The binder in this lecture covers a largely helical face of ribosome hibernation promoting factor from Phycisphaerales, along with neighbouring loops and the edge of a strand. Two tyrosines lie on this surface, among small nonpolar side chains and scattered charges. The structures and binding changes we discuss all come from a computational model, and none was observed in an experiment.

The target's sequence is: MRIEIVGRNLEVTPAIREYAETKSDKLSKVYNGIQMITFRLTREDHHHHGEFGVELVVDVQHHSDFVSHAKGEDLYGAIDAVIQKGTRQLSEHKEKIRDGKR

We start from this 81-residue minibinder: SIRAIVRAIFRIIFNIVMPPFRRIKRAIQQQQQQQQQQQGQQDEDENEYIDELLDNIQDAILRFLGRIDIELLDLVDRLFP

Computed backbone of the complex, before any changes:
Amino acid sequence: MRIEIVGRNLEVTPAIREYAETKSDKLSKVYNGIQMITFRLTREDHHHHGEFGVELVVDVQHHSDFVSHAKGEDLYGAIDAVIQKGTRQLSEHKEKIRDGKR
Amino acid sequence: SIRAIVRAIFRIIFNIVMPPFRRIKRAIQQQQQQQQQQQGQQDEDENEYIDELLDNIQDAILRFLGRIDIELLDLVDRLFP
Repeated sequence: MRIEIVGRNLEVTPAIREYAETKSDKLSKVYNGIQMITFRLTREDHHHHGEFGVELVVDVQHHSDFVSHAKGEDLYGAIDAVIQKGTRQLSEHKEKIRDGKR
Repeated sequence: SIRAIVRAIFRIIFNIVMPPFRRIKRAIQQQQQQQQQQQGQQDEDENEYIDELLDNIQDAILRFLGRIDIELLDLVDRLFP
């Protein structure tokens, strides 16, 4: 499993990187078939009170990617939001596999 | 260059703060696992609470350090455009 963190108009500091990586580990606990997790972090404003956008792309084996988006003034809150959404998507996918097996 | 110096300073601060916390967290969790094995399963709910608390503290530390990094880099960009 690979974790990629890409920043646009925002420097990905070690604290941001570790936070995203730690949260990505929680996703892998929900579902074993994750091949790659990508965070795309953006900042809309280079003044002090810009809005942050976070895109989470979870590449799952034998399935189309799960994509989540969140925005906010708190980058870490936006990361938490996309992780929560991604966790829900993976849990629902896992349940569909179990139910669809007959 | 000033931006690079600020980056290096925060990397040093990060490497001073986070590794000791991770070691303490791991040590606490290892001690909990040893106690659970000796005392059985009665402490499982307490260990889950403590694990969540440690994770929340880690998240708070990372959010604090990351906000300081962003604020100071923004300040450098303003002062030395």

Two binder helices form the interface. Helix 1 meets the target's E11, P14, A15 and E18, while helix 2 crosses its Y19 and Y76 and reaches its R43. Each mutant carries substitutions in the binder and is compared with the running best, initially the starting design.

Is it correct to say that the F14D/R67A mutant is predicted to outperform the running best? On helix 1, F14 rests against the target's P14, A15 and E18. On helix 2, R67 forms a salt bridge with the target's D74.

Result: Incorrect; it is predicted to underperform, and no reliable complex emerges. Aspartate may be repelled by the target's E18, and alanine cannot form a salt bridge, but we cannot separate the two effects.

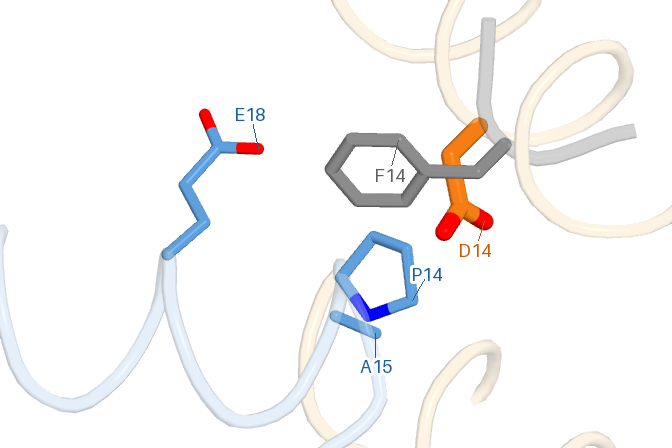
F14D beside the target's P14, A15 and E18, with the old side chain gray, the new one orange and target residues blue. Each close-up shows one of several predicted models, with close polar atoms joined by dashes; the description keeps to bonds found in a majority of the models.

What are F14W and Q58Y likely to do to binding? F14 covers that same patch, while Q58, on helix 2, only grazes the target's E18 and T22.

Result: Likely diminish it. The model cannot place this binder with confidence. Both side chains grow, so crowding is plausible at either site.

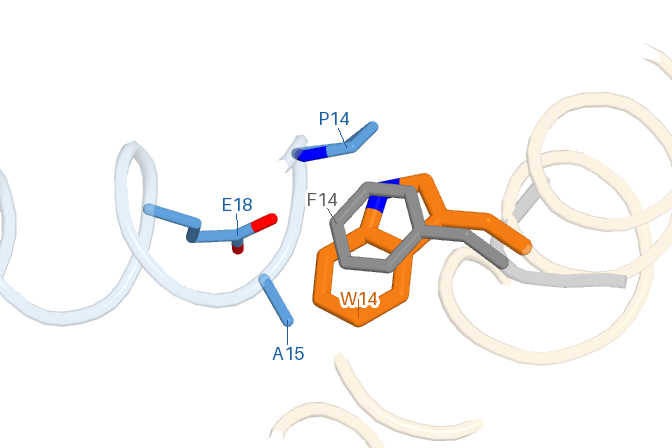
F14W with the target's P14, A15 and E18.

Is complex formation predicted to be favoured or disfavoured by Q58E with R67S? Q58 brushes the target's E18 and T22, and R67 pairs with its D74.

Result: Disfavoured in the prediction, with no dependable arrangement of the chains. Both substitutions make the binder more negative near acidic target residues, which may explain the loss.

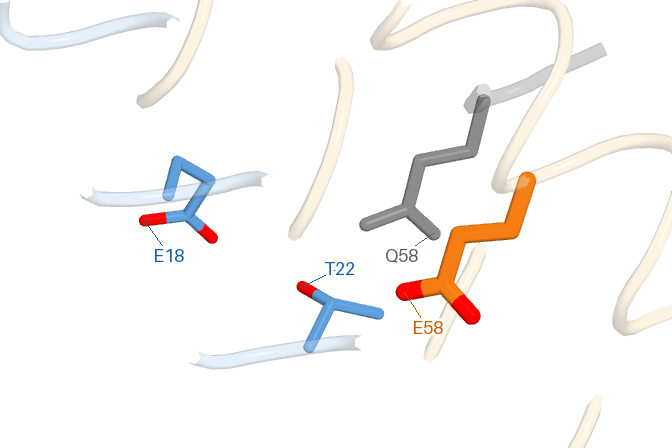
Q58E with the target's E18 and T22.

True or false: with L62I and G66Y, the binder is no longer expected to bind as well as the running best. In the middle of helix 2, L62 sits against the target's E18 and Y19, and G66 lies just within reach of its A15 and Y76.

Result: True; it is expected to bind less well, and its placement is uncertain. A tyrosine may not fit where glycine lets the helix approach closely, though isoleucine could also contribute.

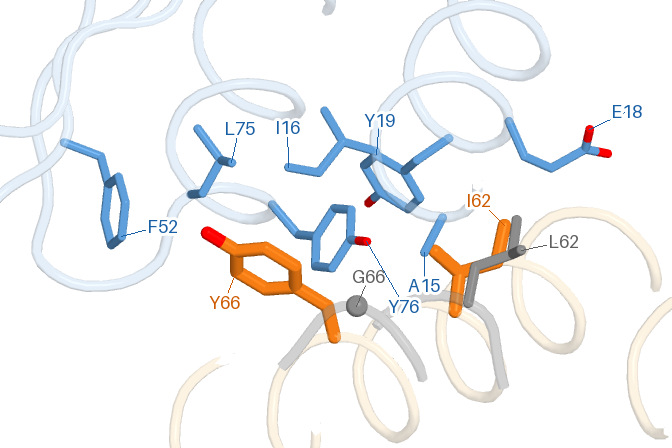
L62I and G66Y among target residues including A15, E18, Y19 and Y76.

Would we be correct to expect R63W/I70N to outperform the running best? On helix 2, R63 lies against the target's Y19 and Y76 and hydrogen-bonds to Y19, while I70 touches the target's I16.

Result: Incorrect; it is predicted to underperform, without a convincing complex. Tryptophan may be too broad for the space by the tyrosines, and polar asparagine is a poor partner for a nonpolar side chain.

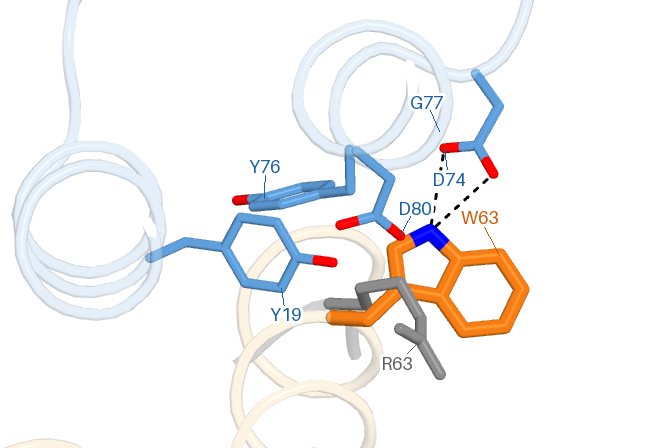
R63W with the target's Y19, D74, Y76 and D80.

What is D74Y likely to do to binding? The binder's D74, late in helix 2, makes a salt bridge with the target's R43.

Result: Likely nothing much, so we keep the starting design. The tyrosine lies against the target's R43, and that packing perhaps makes up for the lost charge pair.

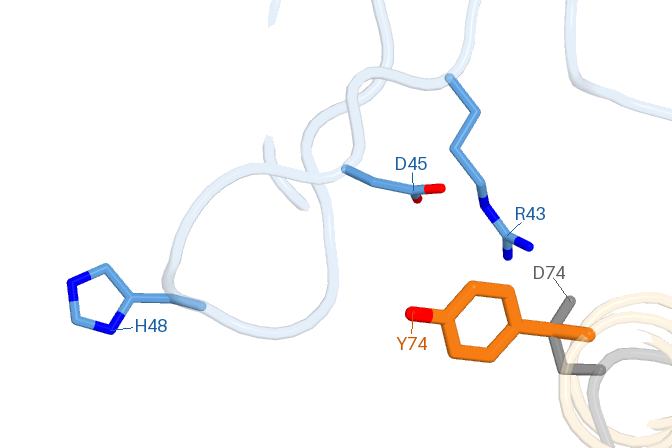
D74Y with the target's R43, D45 and H48.

Does the model favour or disfavour complex formation with F14D and L73Y? F14 covers the target's P14, A15 and E18, and L73, on helix 2, skims its E11 and T13.

Result: It disfavours it, finding no trustworthy fit. Both mutants containing F14D have now lost ground, which casts suspicion on the aspartate without isolating it.

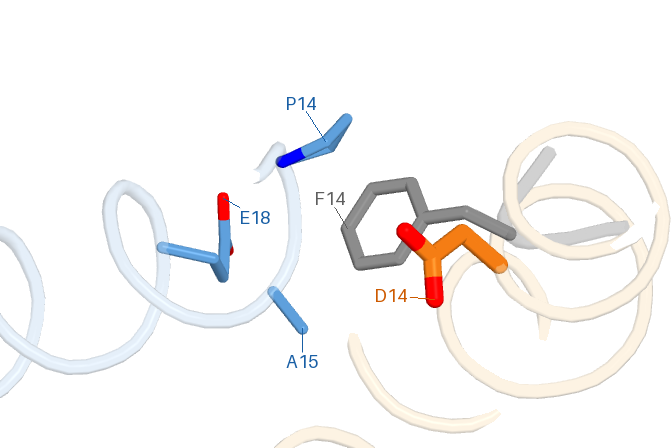
F14D with the target's P14, A15 and E18.

True or false: with F14H alone, predicted binding falls below that of the running best. The phenylalanine being replaced offers the target's P14, A15 and E18 only a nonpolar ring.

Result: False; it is predicted to bind better, and becomes the running best. H14 still rests on the target's P14 and E18, and now hydrogen-bonds to E18. The binder's F10 also settles against the target's T13, and its L62 against A15. Histidine probably suits this half-polar patch because it combines a compact ring with a hydrogen-bond donor.

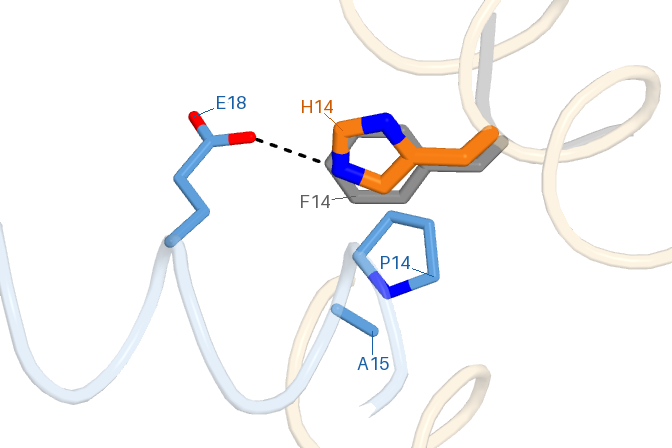
F14H with the target's P14, A15 and E18.

Is it correct that D59A/R67Q is predicted to outperform the running best? D59, on helix 2, touches the target's Y19 and pairs with its K23. In the current model, R67 merely brushes the target's Y76.

Result: Correct; it is predicted to do better, and both substitutions carry forward. A59 keeps the contact with the target's Y19, and Q67 still grazes its Y76. The K23 salt bridge disappears, as do the binder's R63 hydrogen bond to the target's Y19 and salt bridge to its D80. These contacts do not explain the gain.

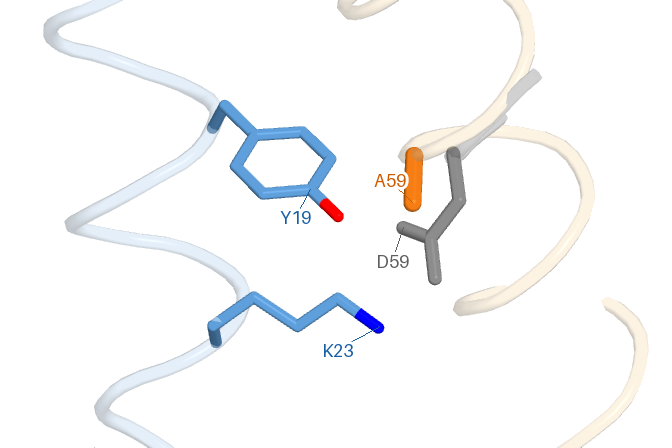
D59A with the target's Y19 and K23.

What is L62M likely to do to binding? L62 now nestles against the target's A15, E18 and Y19.

Result: Likely diminish it greatly, and no reliable complex remains. This substitution comes alone, so we can assign the loss to it. Methionine is also nonpolar but longer and unbranched, suggesting that shape matters here.

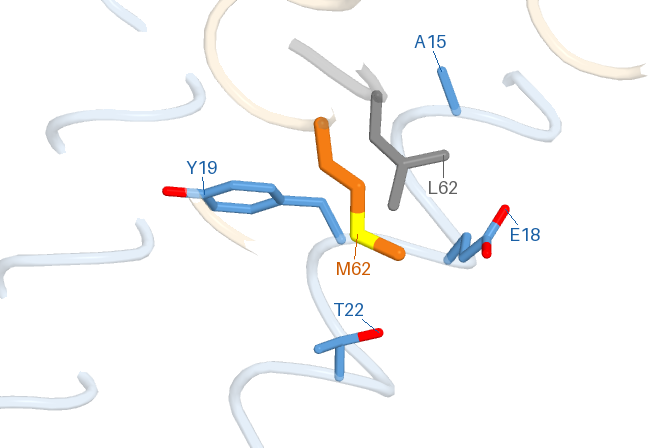
L62M with the target's A15, E18, Y19 and T22.

Is predicted complex formation favoured or disfavoured by R11D with R63V? R11, on helix 1, has slight contact with the target's P14. R63 now pairs with the target's D74 and leans on its Y76.

Result: Strongly disfavoured in the model, which cannot settle on a placement. Two positive charges vanish opposite a rather acidic surface, and valine may be too short to cover the tyrosine.

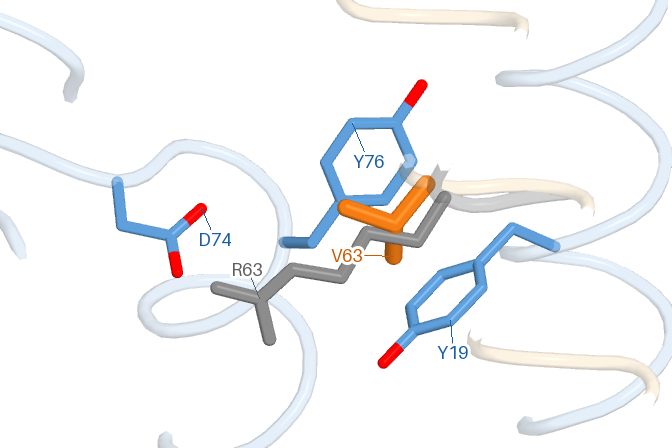
R63V with the target's Y19, D74 and Y76.

True or false: with L62Y and R63N, the binder is expected to bind less well than the running best. Between them, L62 and R63 touch the target's A15, E18, Y19, D74 and Y76.

Result: True; predicted binding is far poorer, with no credible complex. Tyrosine may overfill the leucine's site, while asparagine offers little surface for packing.

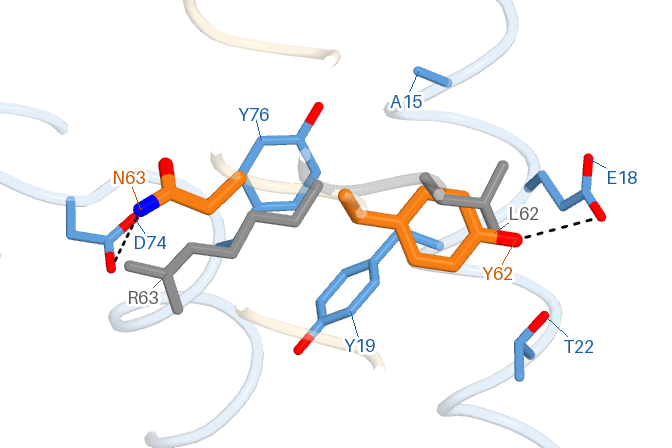
L62Y and R63N with the target's A15, E18, Y19, T22, D74 and Y76.

Is it correct to expect R7N/Q67I to outperform the running best? R7, on helix 1, lies along the target's E11 and forms a salt bridge with it. Q67 skims the target's Y76.

Result: Incorrect; it is predicted to underperform. N7 makes only a hydrogen bond to the target's E11, and I67 packs against its Y76. The binder's F10 and D69 both lose hold of the target's T13, and the weaker grip on this loop may outweigh the new packing.

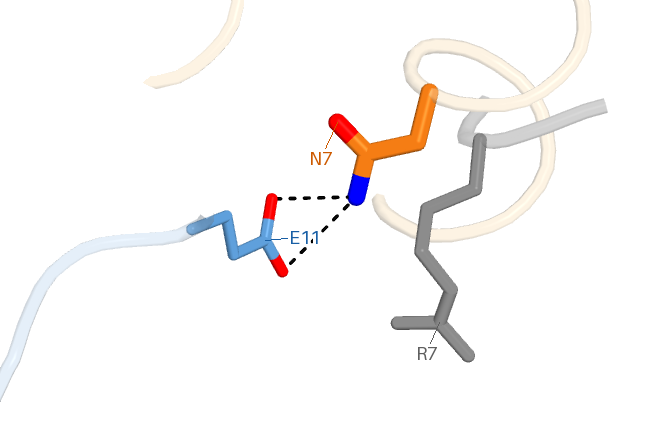
R7N with the target's E11.

What are F10I and E52D likely to do to binding? F10, on helix 1, rests on the target's T13, while E52, on helix 2, hardly reaches its K26.

Result: Likely enhance it greatly, and this becomes the running best. I10 keeps the contact with the target's T13, and D52 forms a salt bridge with its K29. The binder's H14 gains contact with the target's A15, and the binder's D55 meets the target's T22, although close to the like-charged D25. Closer seating and the new charge pair may both help, but neither substitution can take sole credit.

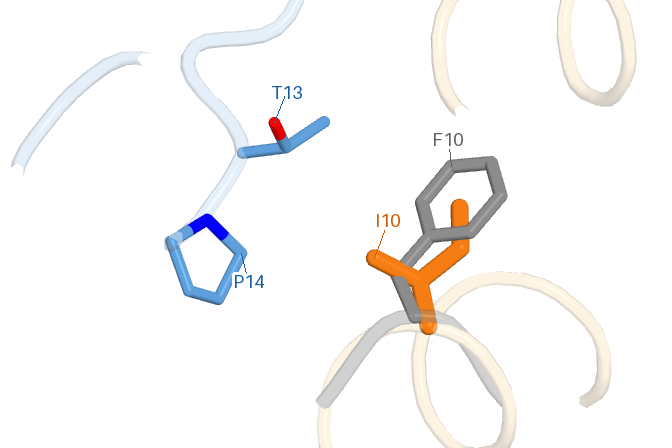
F10I with the target's T13 and P14.

Is complex formation expected to be favoured or disfavoured by R3Y with A59I? R3, early in helix 1, pairs with the target's E11, and A59 touches its Y19.

Result: Disfavoured, by the prediction. Y3 finds no lasting contact. I59 reaches the target's Y19, T22 and K23, and the binder's I70 meets the target's F52, but the binder's D52 and D55 lose their links to the target's K29 and T22. The added packing apparently fails to repay two lost salt bridges.

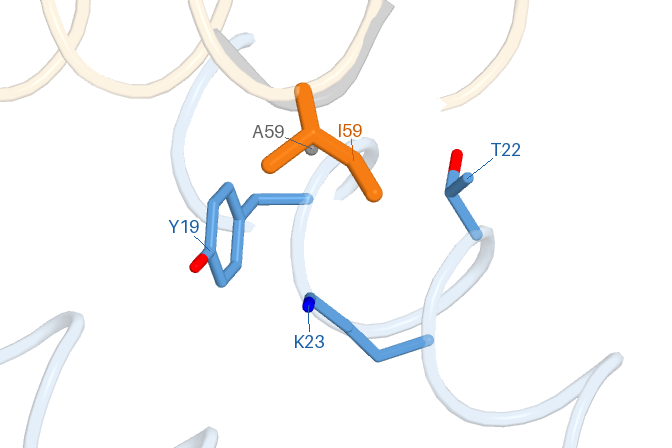
A59I with the target's Y19, T22 and K23.

True or false: with R7K and R63I, predicted binding no longer matches the running best. R7 pairs with the target's E11, and R63 spans its Y19 and Y76 while pairing with its D74.

Result: False; it is predicted to bind about as well, and the running best stays. K7 preserves the packing and salt bridge. I63 covers both tyrosines without a charge pair, suggesting that packing is much of this position's job. The binder's D52 and D55 again let go of the target's K29 and T22.

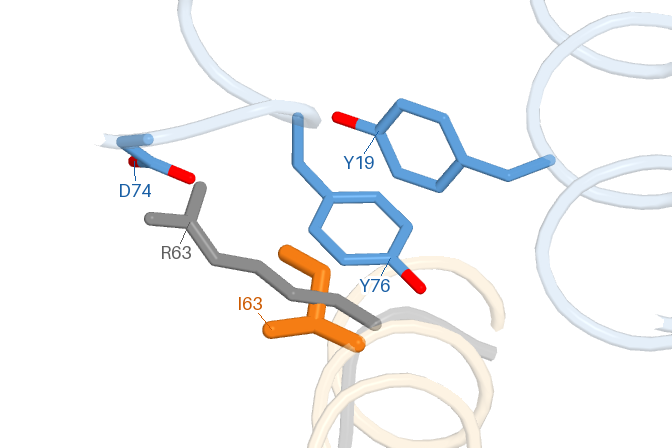
R63I with the target's Y19, D74 and Y76.

Is it correct that I5R/D55L is predicted to outperform the running best? I5, on helix 1, has no stable target contact. D55, on helix 2, touches the target's T22 and pairs with its K29, but sits near its negative D25.

Result: Correct; it is predicted to do better, and both substitutions are kept. R5 stays off the target, and L55 only brushes those three residues. The binder's Q58 moves its hydrogen bond from the target's E18 to T22, and the backbone at G66 and Q67 hydrogen-bonds to the target's Y76. Relief of charge repulsion is a plausible cause, though R5 may contribute indirectly.

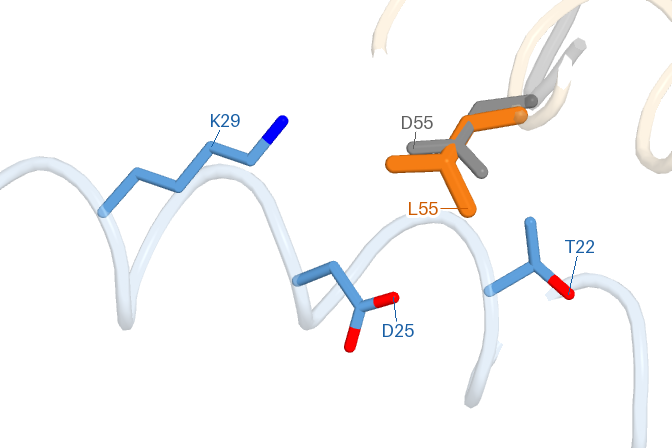
D55L with the target's T22, D25 and K29.

What are R63W and L65I likely to do to binding? R63 contacts the target's Y19, Y76 and D74, while L65, also on helix 2, grazes its A15.

Result: Likely diminish it sharply, leaving no dependable complex. Both mutants with tryptophan at position 63 fare poorly, consistent with crowding, although each carries a second substitution.

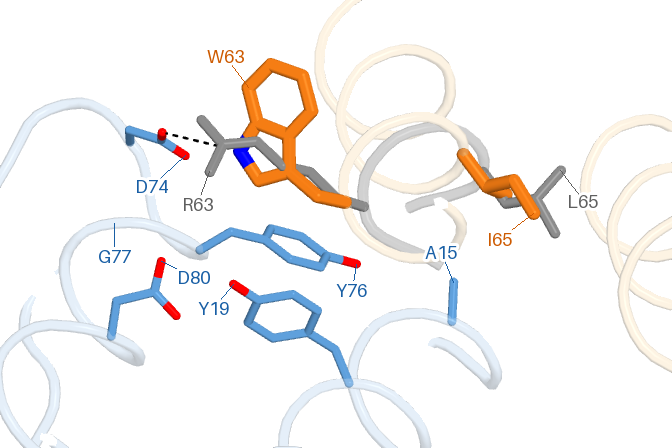
R63W and L65I with target residues including A15, Y19, D74 and Y76.

Does the model favour or disfavour complex formation with R7M and L62V? R7 holds the target's E11, and L62 sits against its A15, E18 and Y19.

Result: Neither; predicted formation is about unchanged, so the running best stands. M7 trades the salt bridge for packing on the target's E11 and T13, and V62 keeps all three of leucine's partners. The binder's R11 and M18 gain contact with the target's P14 and E18, respectively. Its Q58 hydrogen bond returns to the target's E18, and the backbone bonds to the target's Y76 disappear. Gains and losses seem to cancel.

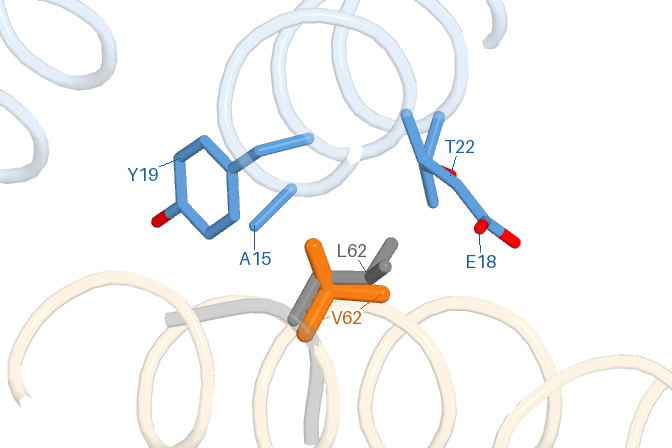
L62V with the target's A15, E18, Y19 and T22.

The overall best design carries I5R, F10I, F14H, E52D, D55L, D59A and R67Q. It has a confidently modelled interface and is predicted to bind far better than the start.

Its sequence is: SIRARVRAIIRIIHNIVMPPFRRIKRAIQQQQQQQQQQQGQQDEDENEYIDDLLLNIQAAILRFLGQIDIELLDLVDRLFP

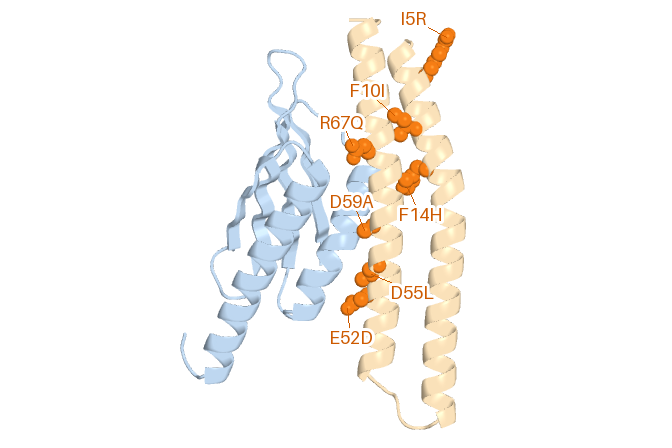
The final complex, with the target pale blue, the binder pale orange and side chains that differ from the start as orange spheres.

So what does this target want? At the centre, the predictions favour a compact, branched, nonpolar residue at binder position 62, against the target's A15, E18 and Y19: leucine, or possibly valine. Position 63 should cover the target's Y19 and Y76, as arginine and isoleucine do. At position 14, they favour histidine, which both packs and hydrogen-bonds to the target's E18. The best design also keeps positions 59 and 66 small, with isoleucines at 10 and 70 against the target's T13 and I16.

Around the rim, the predictions favour positive residues at binder positions 3 and 7 facing the target's E11, though methionine at 7 appears tolerable. They also favour aspartate at 52 facing the target's K29 and a neutral residue at 55 near its D25. The clearest thing to avoid is methionine at 62. On the weaker evidence of paired substitutions, they also argue against acids at 14 and 58 near the target's E18, valine or asparagine at 63, and bulky rings at 62, 63 and 66.